Designing a nanobody against an ArsR family transcriptional regulator

The target is a bacterial transcriptional regulator of the ArsR family, a group of DNA-binding proteins. Its sequence is: MESATATRMFEALSSPVRLAVFRRLVREGPEGMVASAIAEALDLPPTNLSFHLKNLSQAGLVSATQEGRFQRYRAHVEVMVELISYLAEDCCAGAFEQCIELPLPTAPGRRRSTTRPARPVTRPTR

The site centres on a loop, Asp43 to Pro45, and the helix that follows it, Pro46 to Gln58. The target's Pro45 and Phe51 offer nonpolar rings, Thr47, Asn48 and Ser50 offer hydrogen-bonding groups, and Lys54 brings a positive charge. Arg18, Gln66 and Arg69 lie at the margins.

The binder is a 117-residue nanobody, numbered sequentially along the chain rather than by an antibody scheme. It starts as: QVQLQESGGGLVQPGGSLRLSCAASGSDFIINIMGWYRQAPGKQRELVAAINRDGDTVYADSVKGRFTISRDNAKNTVYLQMNSLKPEDTAVYYCTAILEGENEEYWGQGTQVTVSS

Modelled complex:
């Protein structure tokens, strides 16, 4: 994924309304929702929702199919996964397992506790 | 408060054209979105076209390529140029507006468009 593509997707998701629309469509799954149902679920005027859906569609985050007089929208979940993967590539300078392990510095006994402060750069696991 | 007044409706033959206008009046407001809905007898009201402050537009698929929405921000007026009119375009056309910072739609009284052979 190119940086410009990722930037356009983040710009589209930077609106609370567009983020809510996208997340609602993700939750709906492969069936998606017709535009009128989205407007009702989020209590939005159809004119307002139409601009938000256009923005999300132009960013590649949703798709629409015509069903008679209605448009049915679906989230592109695979594109969302690609965006997440783009952010996570080269995590921790390629030492991804070190990032994953940092949140559990601790806990003797069965209690997770705070004992070890998060420090800059851990010693290399060599 | 915002008041919306439509004009330009009427009777036209199939293939003909009409231009609807809608002027918003009132004080101390900035309009974010202006648009047009229509409702034929016995049918649900449907969005026809809308335009925001930046000039971005949306259209119903049934009118794309035939209708053009535009706006004059200085006059707070929206226009709908309707070309290649068909009998199925017969409806009452309503102007709407959403003010900056609000979600509520303000509505005009509607203007009748009749396309009859």

All structures and binding effects here are computed, not measured in a laboratory. Each variant is compared with the parent sequence, meaning the best design up to that point.

1. The first variant combines N52R and D56R in CDR2 with E105D in CDR3. The binder's Asn52 and Asp56 rest against target Phe51, while Glu105 touches target Pro45 and hydrogen-bonds to Thr47. Predicted affinity falls, and the parent sequence stays. The variant has no reliable placement on the target. Two long, positive arginines may be hard to fit around Phe51, but no replacement can be singled out.

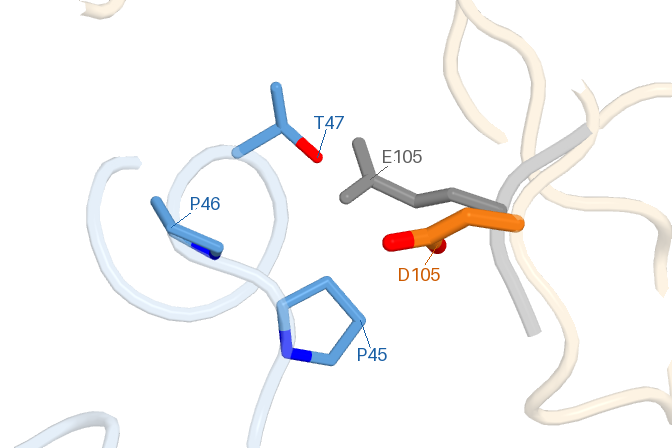
E105D, overlaid on the parent's pose, near target Pro45, Pro46 and Thr47, with the old side chain gray, the new one orange and the target's residues blue. The close-ups each come from a single predicted structure, whose polar contacts are dashed; some don't hold up in repeat predictions, and the text doesn't count them.

2. Next come I31L in CDR1, and I98N and E105D in CDR3. Ile31 has no steady contact, Ile98 leans on target Pro45, and Glu105 meets Pro45 and Thr47. Computed binding goes up, and all three replacements enter the parent sequence. Leu31 still makes no steady contact, but Asn98 adds a hydrogen bond to target Thr47, and Asp105 bonds to both that residue's side chain and its backbone. The pose shifts: binder Tyr37, Gln44 and Val58 reach target Ser50, Arg69 and Asn55 respectively, while binder Leu47, Asp56 and Thr57 give up contacts. Short polar groups around Thr47 plausibly explain the gain, though the credit is shared.

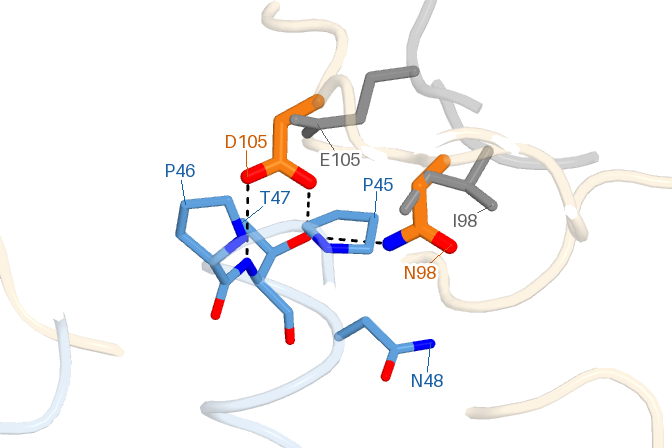
E105D and I98N beside target Pro45, Pro46, Thr47 and Asn48.

3. D105E alone restores the longer acid where Asp105 touches target Pro45 and hydrogen-bonds to Thr47. The modelled interaction gets weaker, so Asp105 stays. Glu105 keeps those bonds and also reaches target Pro46, and binder Tyr37 and Leu47 pick up contacts. However, binder Asn98 loses its hydrogen bond to Thr47, and Trp107 loses touch with the same residue. The extra methylene probably disturbs how the neighbouring side chains fit around the threonine.

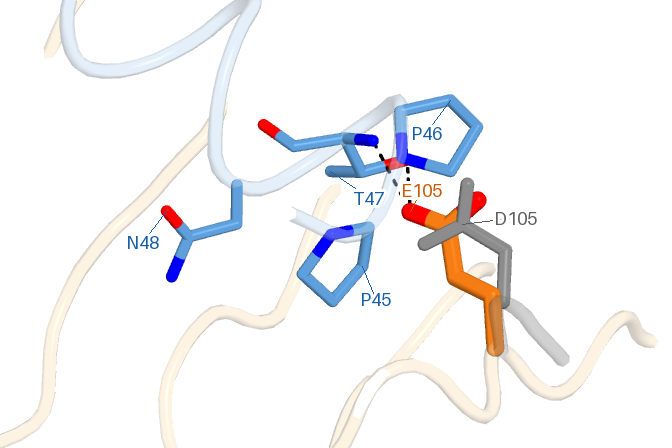
D105E beside target Pro45, Pro46, Thr47 and Asn48.

4. This variant carries T57Y in CDR2 with E102S and D105E in CDR3. Thr57 only grazes target Phe51 and Gln58, Glu102 grazes Pro45, and Asp105 holds Thr47. Predicted affinity falls, leaving the parent sequence unchanged. Tyr57 and Ser102 remain at the fringe, and Glu105 makes the same contacts as in variant 3. Since D105E is unfavourable alone, it could account for this result.

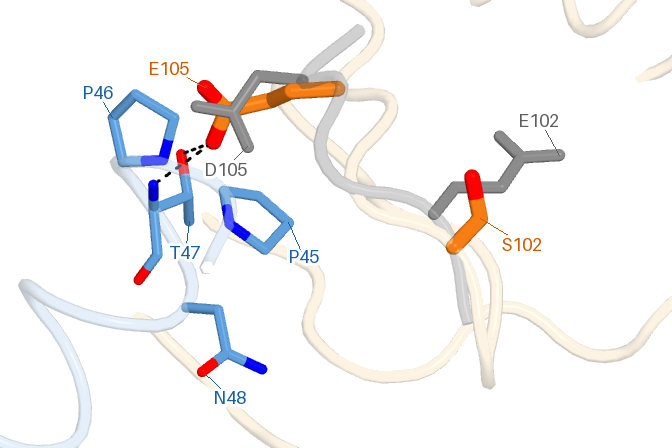
D105E and E102S near target Pro45, Pro46, Thr47 and Asn48.

5. D28L and N32D in CDR1 are paired with A50G in CDR2. Asp28 has no steady contact, Asn32 brushes target Asn48, and Ala50 sits against Phe51. The modelled interaction gets stronger, and all three are carried forward. Asp32 now hydrogen-bonds to target Asn48, whose amide is a natural donor to a carboxylate. Gly50 hardly meets Phe51, and Leu28 makes no steady contact. The new bond is the most visible explanation, although removing the methyl group at position 50 may also let the surfaces settle together.

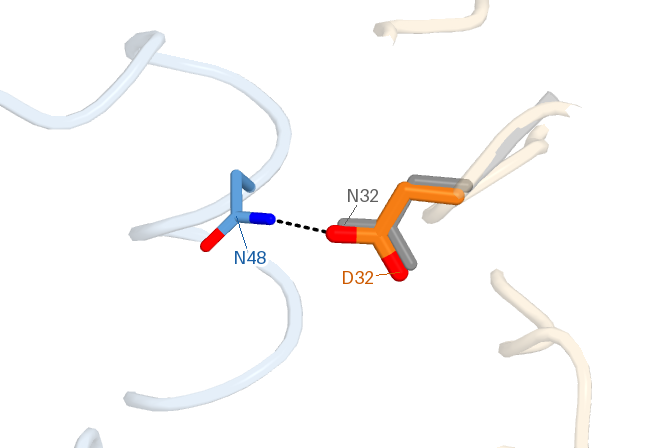
N32D beside target Asn48.

6. D32L puts a hydrophobic side chain in place of the aspartate bonded to target Asn48. Computed binding goes down sharply, and Asp32 is retained. No dependable pose emerges. Leucine is similar in shape to aspartate but its side chain cannot accept a hydrogen bond, which suggests that this position needs a polar partner for Asn48.

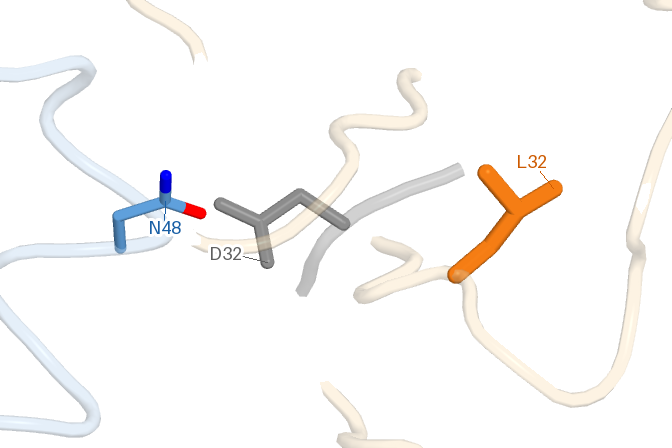
D32L beside target Asn48.

7. N98Y, E104P and D105G all lie in CDR3. In the current parent, Asn98 touches target Pro45 and hydrogen-bonds to Thr47 and Asn48, Glu104 skims Pro45, and Asp105 bonds to Thr47. Predicted affinity falls steeply, so the variant is dropped. Its position on the target is uncertain. Tyrosine adds bulk, glycine removes the carboxylate and proline restricts the backbone, and any of these could break up the polar network.

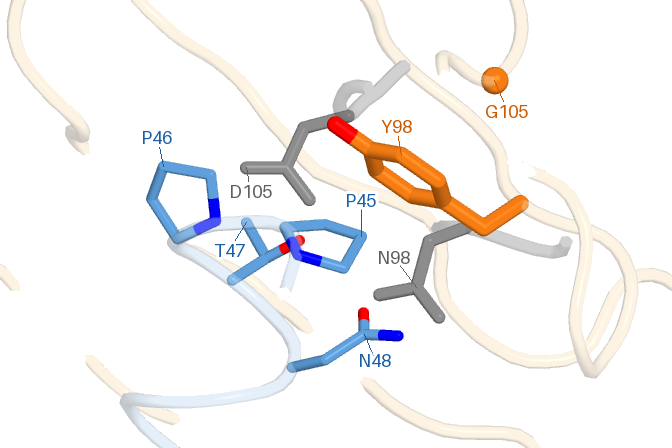
N98Y and D105G near target Pro45, Pro46, Thr47 and Asn48.

8. Here G50S and D56Q in CDR2 accompany E104R in CDR3. Gly50 and Asp56 make only glancing contact with target Phe51, as Glu104 does with Pro45. The modelled interaction gets weaker, and none is kept. The new residues remain just as peripheral, with Gln56 also brushing target Arg18, while binder Val58 gains a contact with target Gln58. These contacts do not explain the decline.

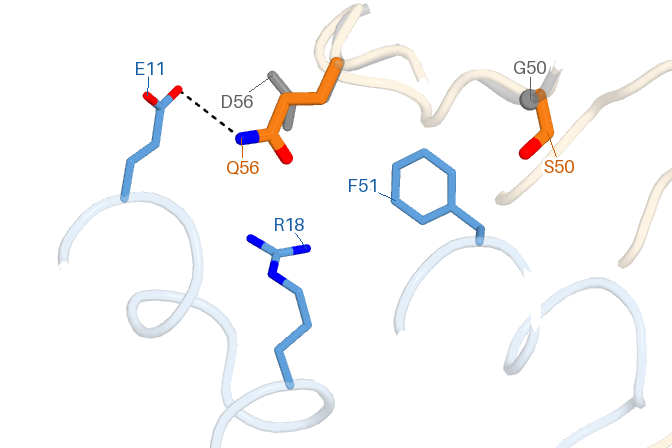
D56Q and G50S with target Glu11, Arg18 and Phe51.

9. T96I changes a residue at the base of CDR3 that lies against target Thr47. Computed binding goes down, so the parent sequence keeps Thr96. Ile96 still touches Thr47, but binder Gln44 loses its hydrogen bonds to target Gln66 and the backbone of Arg69. The larger, nonpolar side chain may nudge the binder enough to affect the edge of the site.

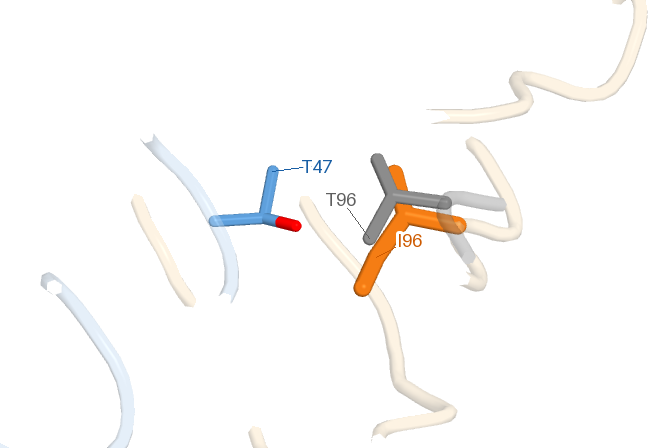
T96I beside target Thr47.

10. T96H, E104L and D105S are made together in CDR3. Thr96 and Asp105 both contact target Thr47, and Glu104 lies lightly against Pro45. Predicted affinity falls by a wide margin, and the parent sequence stands. The complex has no trustworthy arrangement. Histidine may crowd Thr47, and serine, though polar, lacks the reach and charge of aspartate, but their effects cannot be separated.

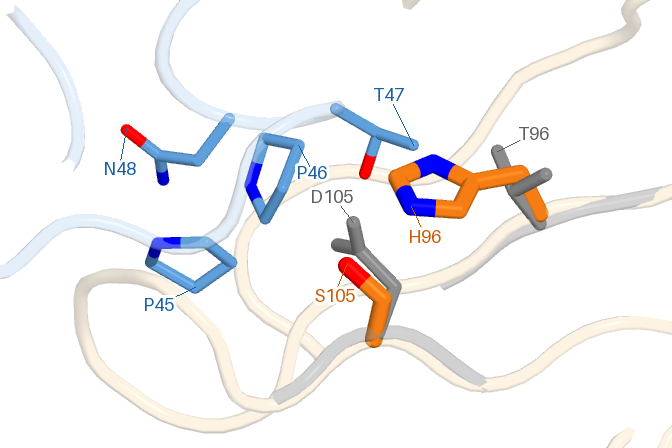
D105S and T96H, overlaid on the parent's pose, near target Pro45, Pro46, Thr47 and Asn48.

11. This variant has D32N in CDR1 with G50N and N52M in CDR2. Asp32 bonds to target Asn48, Gly50 grazes Phe51, and Asn52 rests on that ring. The modelled interaction gets weaker, and the replacements are set aside. Asn32 no longer bonds to Asn48. Met52 still meets Phe51, and Asn50 touches target Thr47 and Phe51 and hydrogen-bonds to Ser50. The pose shifts, moving binder Tyr37 from target Thr47 and Ser50 to Pro46, and binder Gln44 loses its bond to Gln66. The added contacts apparently do not make up for those lost.

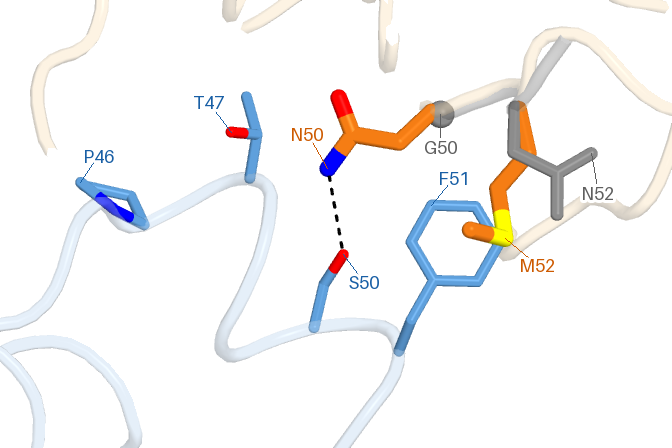
G50N and N52M, with the old binder overlaid on the new pose, near target Pro46, Thr47, Ser50 and Phe51.

12. V58R replaces a CDR2 valine nestled among target Phe51, Lys54 and Asn55. Computed binding goes down a long way, so Val58 remains. The model cannot place this variant with confidence. Arginine is probably too long for the space, and it would bring a positive charge close to Lys54.

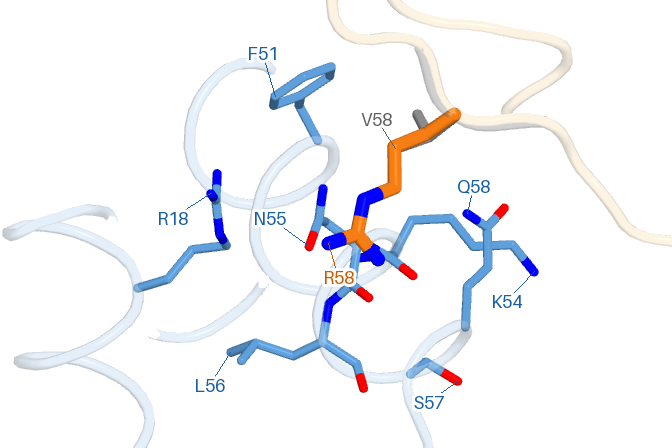
V58R, overlaid on the parent's pose, near target Phe51, Lys54, Asn55 and Gln58.

13. G50S now appears alone, at the glycine that just reaches target Phe51. Predicted affinity falls heavily, and Gly50 stays. No reliable pose is found. Room beside the ring may be limited, which would fit the results with alanine and asparagine here. Yet variant 8 contains the same serine, keeps a pose and suffers less, so the size of this penalty is unexplained.

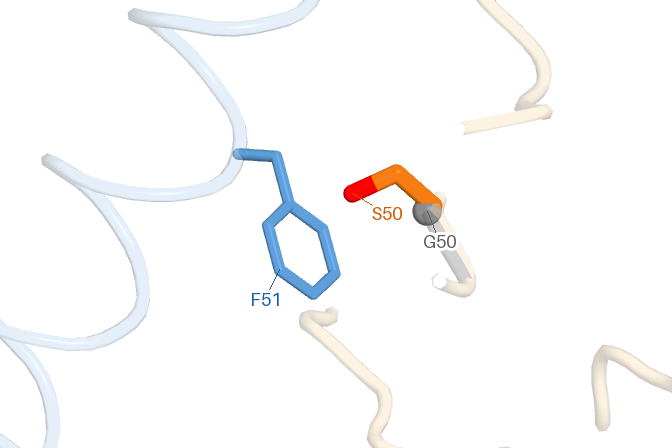
G50S, overlaid on the parent's pose, beside target Phe51.

14. D56M in CDR2 joins N103K and D105V in CDR3. Asp56 skims target Phe51, Asn103 touches and hydrogen-bonds to Asp43, and Asp105 bonds to Thr47. The modelled interaction gets much weaker, and the parent sequence is unchanged. The binding mode is unresolved. Lysine might in principle pair with Asp43, but valine's side chain cannot hydrogen-bond to Thr47, a plausible contributor to the loss.

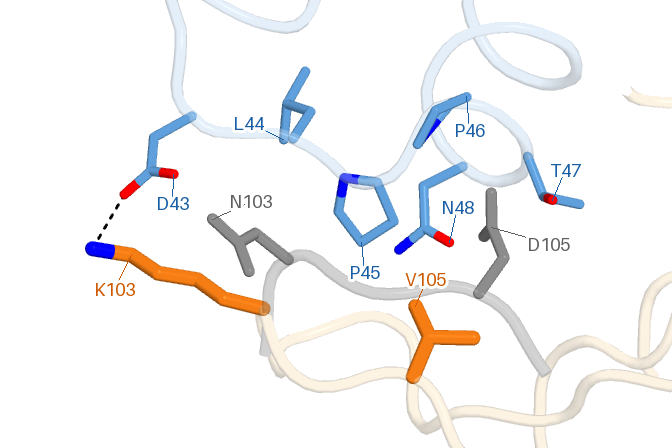
D105V and N103K near target Asp43, Pro45, Thr47 and Asn48.

15. I33Y in CDR1 comes with E102L and D105Y in CDR3. Ile33 lies against target Asn48 and Phe51, Glu102 brushes Pro45, and Asp105 holds Thr47. Computed binding goes down markedly, and nothing is carried forward. There is no convincing pose to inspect. Large aromatic rings at two closely fitted positions may keep the binder from seating against the helix.

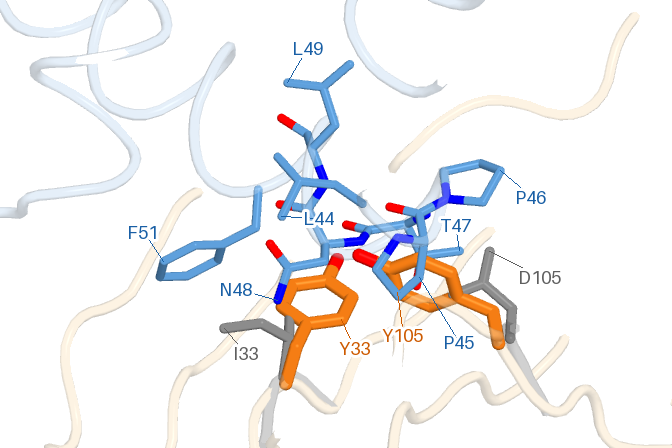
D105Y and I33Y, overlaid on the parent's pose, near target Pro45, Thr47, Asn48 and Phe51.

16. V58I in CDR2 is combined with E104R and D105E in CDR3. Val58 contacts target Phe51, Lys54 and Asn55, Glu104 grazes Pro45, and Asp105 bonds to Thr47. Predicted affinity falls substantially, so the parent sequence holds. The placement is again unreliable. D105E alone costs less, which suggests that the extra bulk at 58, the charge reversal at 104 or their combination adds to the harm.

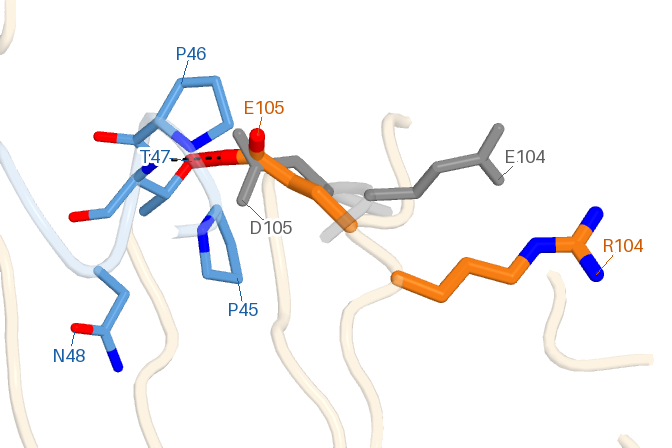
D105E and E104R near target Pro45, Pro46, Thr47 and Asn48.

17. N52A shortens the CDR2 asparagine resting on target Phe51. Computed binding goes up, and the replacement is kept. Ala52 still touches the ring, and binder Asn98 gains close contact with target Asn48. Binder Tyr37 loses its hydrogen bond to target Ser50, and binder Gln44 its bonds to Gln66 and Arg69, so these appear dispensable in this design. A small nonpolar group probably suits Phe51 better than an amide does, and the longer arginine and methionine appear only in variants that fare worse.

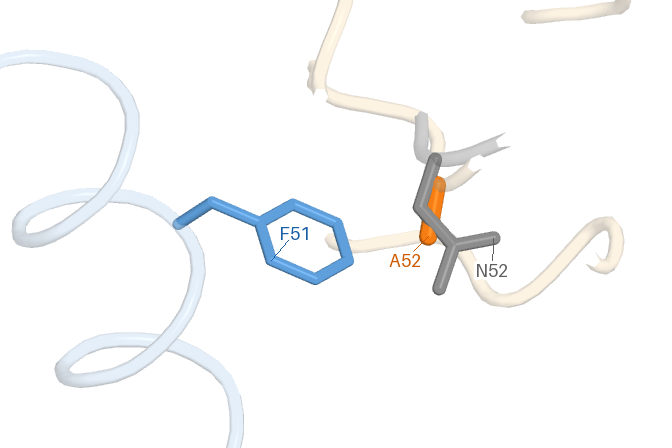
N52A beside target Phe51.

Variant 17 is the best design overall, with a confidently modelled interface and predicted binding far better than at the start. It carries D28L, I31L, N32D, A50G, N52A, I98N and E105D, giving the sequence: QVQLQESGGGLVQPGGSLRLSCAASGSLFILDIMGWYRQAPGKQRELVAGIARDGDTVYADSVKGRFTISRDNAKNTVYLQMNSLKPEDTAVYYCTANLEGENEDYWGQGTQVTVSS

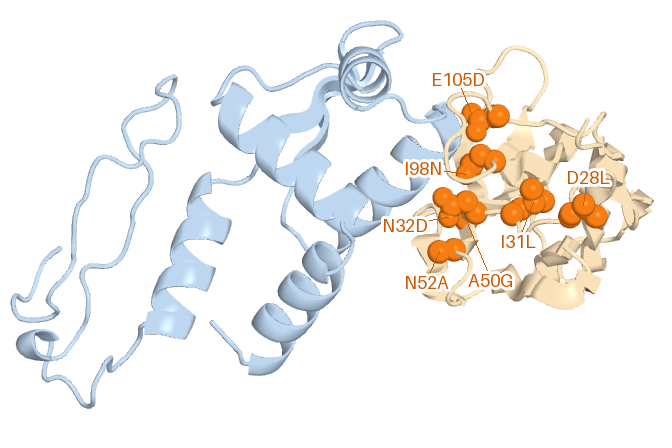
The whole final complex, with the target pale blue, the binder pale orange and the side chains that differ from the start as orange spheres.

The predictions favour short polar side chains around the start of the target's helix. Binder Asp105 and Asn98 hydrogen-bond to target Thr47 and cover Pro45, while Tyr37, Thr96 and Trp107 enclose the threonine. Target Asn48 pairs with binder Asp32 and Asn98, and target Asp43 with binder Asn103. The preferences for aspartate at 105 and 32 and threonine at 96 each have support from a single replacement.

Farther along the helix, the predictions favour compact nonpolar residues. Binder Ile33, Ala52 and Val58 surround target Phe51, with glycine preferred at 50. Target Lys54 meets binder Leu47 and Val58 and forms a salt bridge with Asp61, and the backbone of binder Tyr59 bonds to target Gln58. Binder Leu28 and Leu31 have no demonstrated role.

The changes to avoid are lengthening Asp105, putting isoleucine at 96, giving Gly50 a polar side chain, making position 32 hydrophobic or placing arginine at 58. Added bulk at 33, 52 and 98 also looks unfavourable, though that evidence comes only from combined replacements.